Mutating a minibinder against a putative pseudouridine methyltransferase

The target was a putative pseudouridine methyltransferase from Gammaproteobacteria, possibly one domain of it.

Target sequence: MIMRQFLIRAKGAPVDPKKFLASTGVNGHVEYLANVVQQTLLISQGHRADTQLTLVLEKSDNYSRAIEIDGASLGSLSGWQEANILEFFAEVLACGKYLKKDEMVPFIGGVNIRATSFERLVRNYSGKIAMLDPKGSDIRLEPRLEDLLFIMTDHIPMERNTRKYLQRLGARSFSLGPVILHSSQCVALVHNELDRQSN

Starting binder: GREEGLFDLNLIASQYAKNAIAKGLSDEEAEKYIDEVWEKNKKVVLKFFAEELGGLSPEEQERVAKEIFREVLRRNIAKARAQ

In silico complex, binder last:
């Protein structure tokens, strides 16, 4: 099975479980992460078993944390509403609170937490990487989108220094169209193109 | 401190309790499940309470932390069943 892979850099998301929960609410400082999870993994009848989602949370006095969700191993989870997903993230963050750099522990089947950084994840990825940019190549014209790690950030559009870093690593840039979209919308559109190619 | 450790422990326990309910575990199955979850999580649970329990021998630290974990998880299972 060819796995679809998404990496979301969440520079403003706290890694401390209590601070993460305090960031929820009216201001919506972290709700987009729940929306990204929903759009990346959920379909009308269950979840996408062919999809892996990694979210790197970086707001810390300490080291960043990656929450790794593997659809192939993910069991039936109760409550994938926004509030449930945000609570779940806090639970995962508590499990990984004391990890040393490069350590990983599983939390629930299909979900891991790792003490790592965005840069380490990208450097250690052995395949091809892609990013989204309104000035990139029209994604609809790409004949083969499989085997790409799609990288997105909590800033839309992606910050210039991050974009240049990824370009030096050989990242391809794709456009989803002329409108700047939220990451959760972008994931859904990438999935749609991948679904169309899987016919 | 103690309060932070319990906060973090209750977060972990809440998810495992929801999983126990989703699996439809009986009381006997839940007790076995609690022991399995303890073995999986004991390293981090010991760290939640390292400051409080650091004066005890390693064996006593594990015994006390395990009992705290079991009680918290039982309470979370009972809470989840009531919902």
């Amino acid at each position: 099975m060819i796995m679809r892979q998404f990496l979301i850099r969440a520079k403003g998301a706290p890694v401390d479980p209590k601070k993460f929960l305090a960031s929820t609410g009216v201001n919506g400082h972290v709700e987009y992460l729940a929306n990204v999870v929903q759009q990346t993994l959920l379909i009308s009848q269950g979840h996408r078993a062919d999809t892996q989602l990694t979210l790197v949370l970086e707001k810390s006095d300490n080291y960043s944390r990656a929450i790794e969700i593997d659809g192939a191993s993910l069991g039936s989870l109760s409550g994938w509403q926004e509030a449930n997903i945000l609570e779940f993230f806090a639970e995962v963050l508590a499990c990984g609170k004391y990890l040393k750099k490069d350590e990983m522990v599983p939390f629930i089947g299909g979900v891991n937490i790792r003490a790592t950084s965005f840069e380490r994840l990208v450097r250690n990825y052995s395949g091809k990487i892609a990013m989204l940019d309104p000035k990139g190549s029209d994604i609809r014209l790409e004949p083969r989108l499989e085997d790409l790690l799609f990288i997105m950030t909590d800033h839309i559009p992606m910050e210039r220094n991050t974009r240049k870093y990824l370009q030096r690593l050989g990242a391809r840039s794709f456009s989803l169209g002329p409108v700047i979209l939220h990451s959760s919308q972008c994931v859904a559109l990438v999935h749609n193109e991948l679904d169309r190619q899987s016919n | 401190g103690r309060e932070e450790g319990l906060f973090d422990l209750n977060l972990i326990a809440s998810q495992y309790a929801k999983n126990a309910i989703a699996k439809g575990l009986s009381d006997e199955e839940a007790e076995k499940y609690i022991d399995e979850v303890w073995e999986k999580n004991k390293k981090v649970v010991l760290k939640f309470f390292a400051e409080e329990l650091g004066g005890l021998s390693p064996e006593e630290q594990e015994r006390v932390a395990k009992e705290i974990f079991r009680e918290v998880l039982r309470r979370n299972i009972a809470k989840a069943r009531a919902q």

All structures and outcomes here were computed, and none was tested experimentally.

The first mutant combined D8Q and V44A and was expected to bind far more weakly than the template, meaning the best design so far, here the starting binder. D8, on the binder's first helix, had formed a salt bridge with target K97, while V44, on the second, grazed target A94, C95 and Y98. The mutant could not be placed reliably, and neither mutation could be singled out.

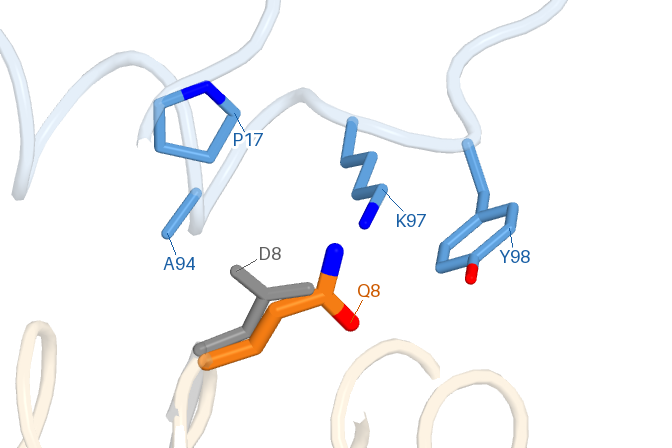
D8Q overlaid on the template's pose near target P17, A94, K97 and Y98, with the old side chain gray, the new one orange and target residues blue. Each close-up shows one of several predicted models, with close polar atoms joined by dashes; the text follows the consensus of the predictions, so the two can differ.

With V44S alone, predicted binding fell sharply, and the binding position was again uncertain. Although valine touched the target only lightly, its branched, nonpolar side chain may have filled space that serine or alanine could not.

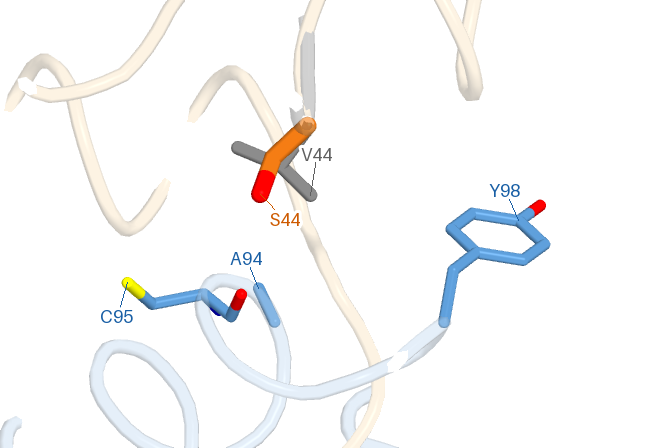
V44S overlaid on the template's pose near target A94, C95 and Y98.

In simulations, the I12L mutant bound far less favorably than the template. I12 had rested against target A94 and C95, and no dependable complex emerged with leucine. The two side chains are isomers, so shape probably mattered here.

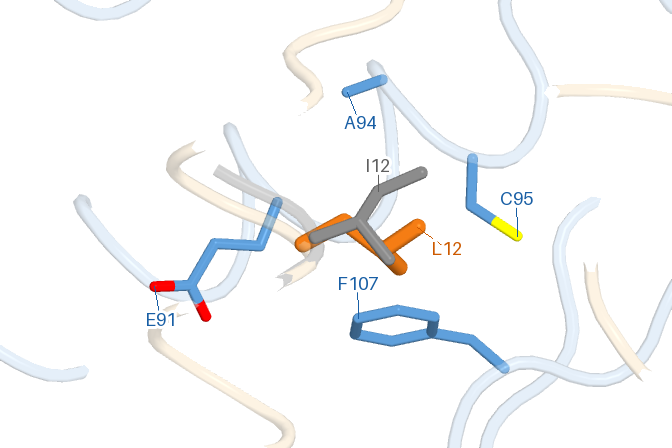
I12L overlaid on the template's pose near target E91, A94, C95 and F107.

Q15R brought a predicted gain in affinity. Glutamine, on the first helix, had lain against target F88 and F107. Arginine kept both contacts, reached target E91 and I108, formed a salt bridge with E91 and hydrogen-bonded to target S78. Its long stem and charged tip seemed well suited to this mixed nonpolar and acidic site. Binder V44 also settled against target C95. This mutant became the template.

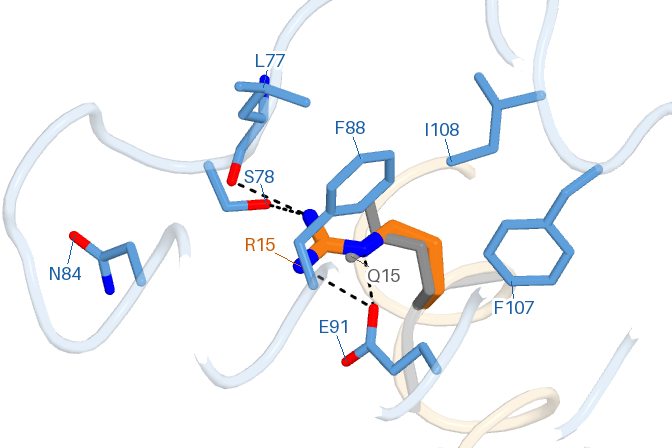
Q15R among target S78, F88, E91, F107 and I108.

L11E left a much weaker predicted binder, with no trustworthy placement. L11 had sat against target E91 and A94, so glutamate would likely have traded a nonpolar contact for repulsion from E91.

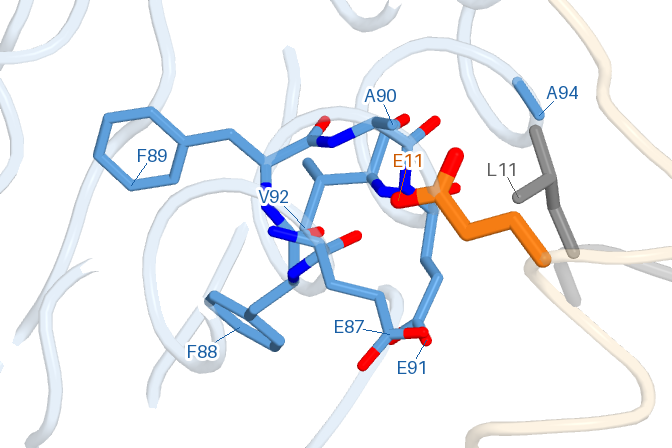
L11E overlaid on the template's pose near target E87, A90, E91 and A94.

Together, D8E and F48H were expected to weaken binding greatly. E8 kept the salt bridge to target K97 and touched target P17, but approached the like charge of target D16. On the second helix, F48 had covered target A94 and Y98; histidine stayed on Y98 but exchanged the A94 packing for a backbone hydrogen bond. Repulsion or lost nonpolar contact could each have outweighed the additions, which included a salt bridge from binder K18 to target E91.

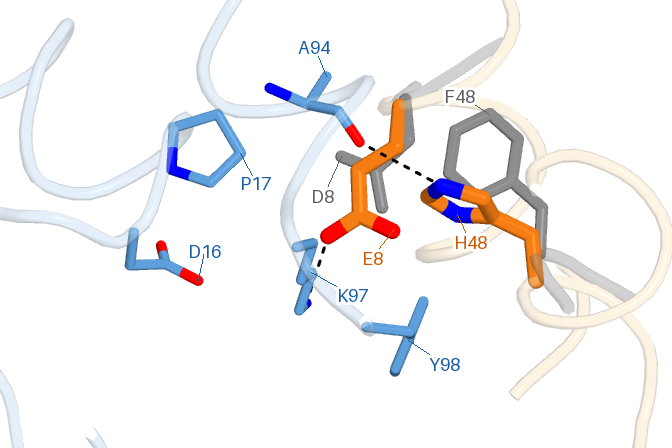
D8E and F48H with target D16, P17, A94, K97 and Y98.

After K40L, modelled binding was much reduced, and the complex was uncertain. K40, on the second helix, had only brushed target F107, so the contacts did not explain so large an effect.

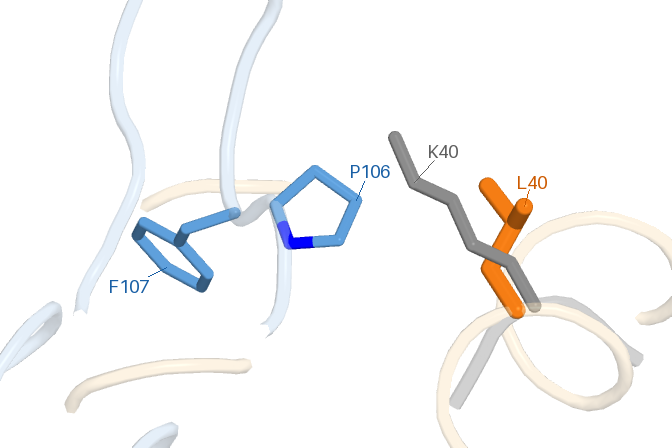
K40L overlaid on the template's pose near target P106 and F107.

The simulated E4I mutant bound far less favorably than the template and could not be positioned with confidence. E4 had lain near the acidic target D16 but also paired with target K97. That salt bridge was perhaps worth more than relief from the repulsion.

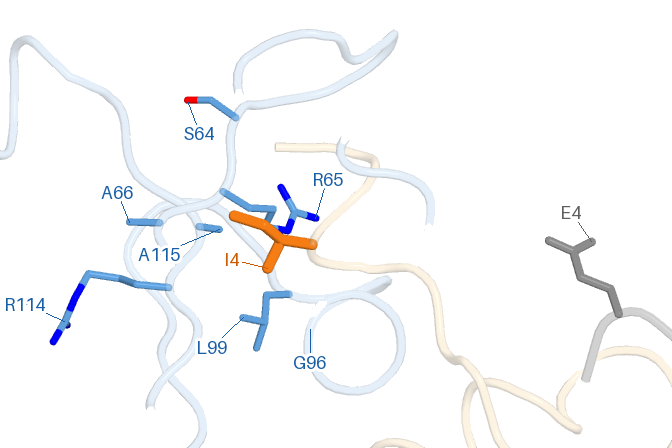
E4I overlaid on the template's pose near target S64, R65, G96, L99 and R114.

A22S gave a gain in predicted affinity. Neither alanine nor serine at this first-helix position touched the target consistently. Elsewhere, binder N19 gained contact with target I108, while binder V44 lost target C95 and binder F48 lost target A94. These shifts offered no clear explanation. The mutant became the template, now carrying Q15R and A22S.

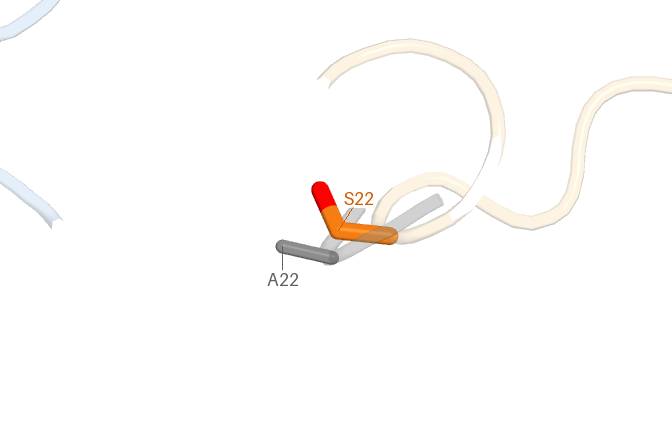
A22S, with no target residue close enough to be drawn.

Y16K made the binder much weaker in prediction, with no reliable position on the target. Y16 had leaned on target F107 and I108, a nonpolar patch that probably suited a broad ring better than a flexible, charged chain.

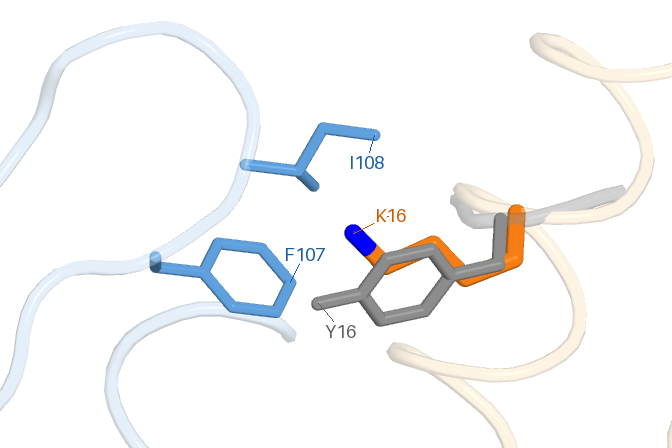
Y16K overlaid on the template's pose near target F107 and I108.

R15K was expected to weaken binding severely. Lysine still touched target E91, F107 and I108, but lost the E91 salt bridge, the S78 hydrogen bond and the F88 contact. Positive charge alone was apparently not enough; arginine's longer reach and forked tip likely let it engage several partners at once.

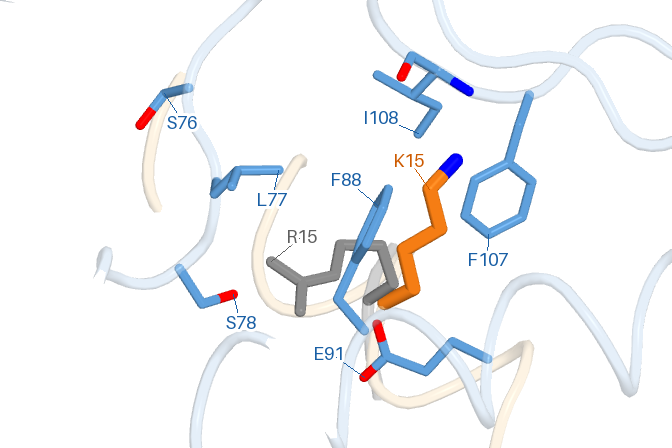
R15K among target S78, F88, E91, F107 and I108.

Computed binding dropped steeply after F48Q, and no convincing complex was found. Phenylalanine had lain against target Y98, and a polar amide was presumably a poor substitute beside that aromatic ring.

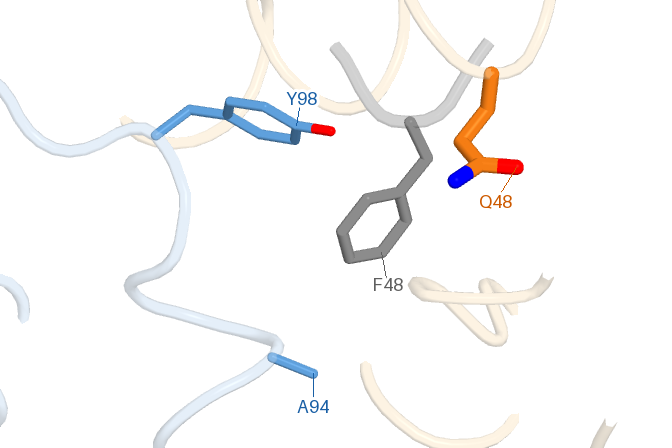
F48Q overlaid on the template's pose near target A94 and Y98.

In simulations, the K47R mutant bound about as favorably as the template. Lysine, on the second helix, had rested on target Y98. Arginine kept that contact and added a hydrogen bond to the Y98 backbone and a salt bridge with target E103. Other contacts came and went, with binder R15 leaving target F88 and binder Y16 and N19 leaving target I108, which may have offset the additions. The template was unchanged.

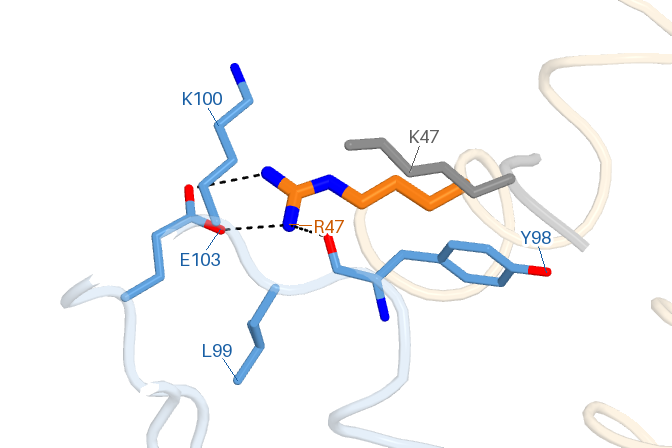
K47R with target Y98, L99, K100 and E103.

Pairing A30I with K47R produced a predicted affinity gain. R47 made the same contacts as before, this time without those losses at target F88 and I108. Binder V44 and F48 regained target C95 and A94, respectively, while binder L11 lost target A90. Position 30, on the second helix, made no lasting target contact with either residue. Since K47R alone had been neutral, isoleucine may have helped indirectly, perhaps by steadying the fold, though it was never tried alone. Both mutations joined the template.

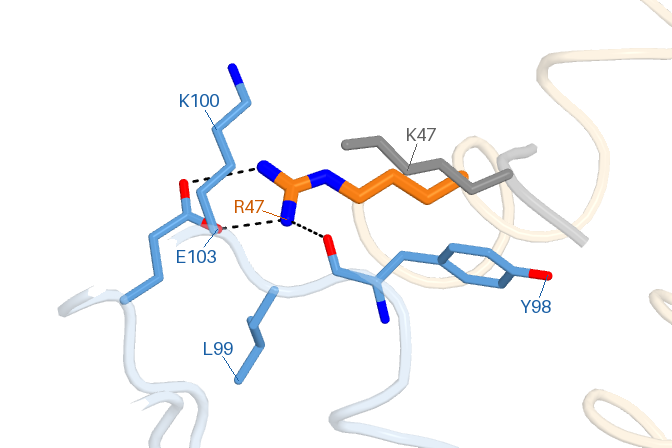
K47R with target Y98, L99, K100 and E103.

F7Y left an about equally good predicted binder. Either ring, on the first helix, lay against target K18, so the added hydroxyl seemed to matter little. The template kept F7.

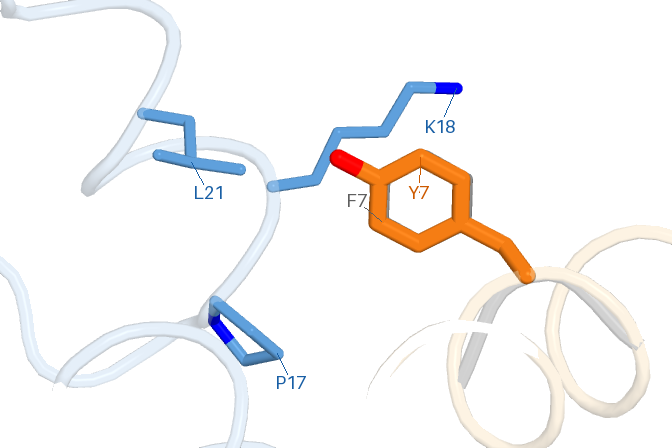
F7Y with target P17, K18 and L21.

N19R and F48D together were expected to weaken binding drastically, and the mutant's placement was uncertain. N19 had touched target I108, and F48 had covered target A94 and Y98. Both mutations put charges beside largely nonpolar surfaces. Losing the ring fitted the earlier results at position 48, but the effects could not be separated.

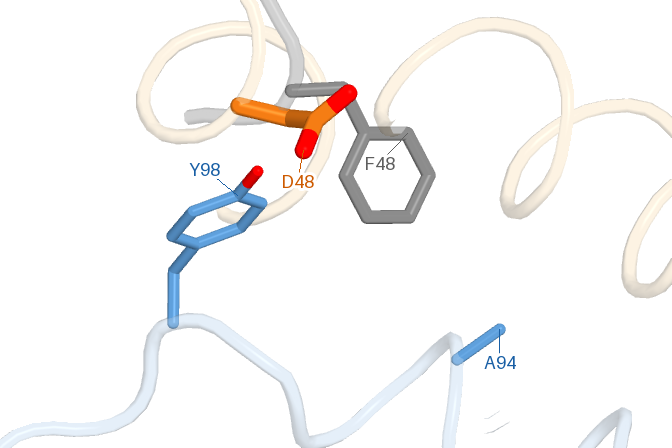
F48D overlaid on the template's pose near target A94 and Y98.

The best design overall carried Q15R, A22S, A30I and K47R. It was predicted to bind far better than the starting binder, with a confidently modelled interface.

Final binder: GREEGLFDLNLIASRYAKNAISKGLSDEEIEKYIDEVWEKNKKVVLRFFAEELGGLSPEEQERVAKEIFREVLRRNIAKARAQ

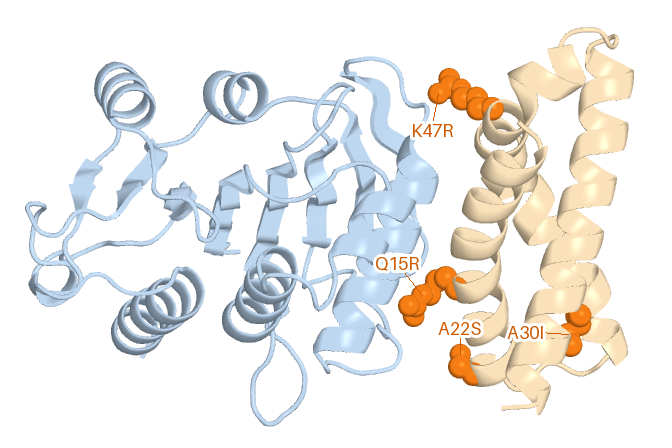
The whole final complex, with the target pale blue, the binder pale orange and side chains that differ from the start as orange spheres.

For this target, the predictions favor a nonpolar center flanked by well-placed charges. Binder L11, I12, V44 and F48 covered the target helix around A94 and C95 and the neighboring Y98, while binder Y16 and N19 met target I108. The favored side chains were leucine at 11, isoleucine at 12, valine at 44 and aromatic rings at 16 and 48, with either phenylalanine or tyrosine at 7.

Among the charges, the predictions most clearly favor arginine at binder position 15, linking target S78 and E91. They also support keeping acidic residues at binder positions 4 and 8 opposite target K97, although position 8 was never changed alone. Binder K18 paired with target E87 but went untested, and binder R47 reached target E103 without a predicted benefit by itself. Away from the interface, S22 was favored, as was I30 alongside R47. The changes to avoid, by these predictions, are polar or charged replacements in the nonpolar center, removal of binder E4 or K40, and the seemingly conservative I12L and R15K.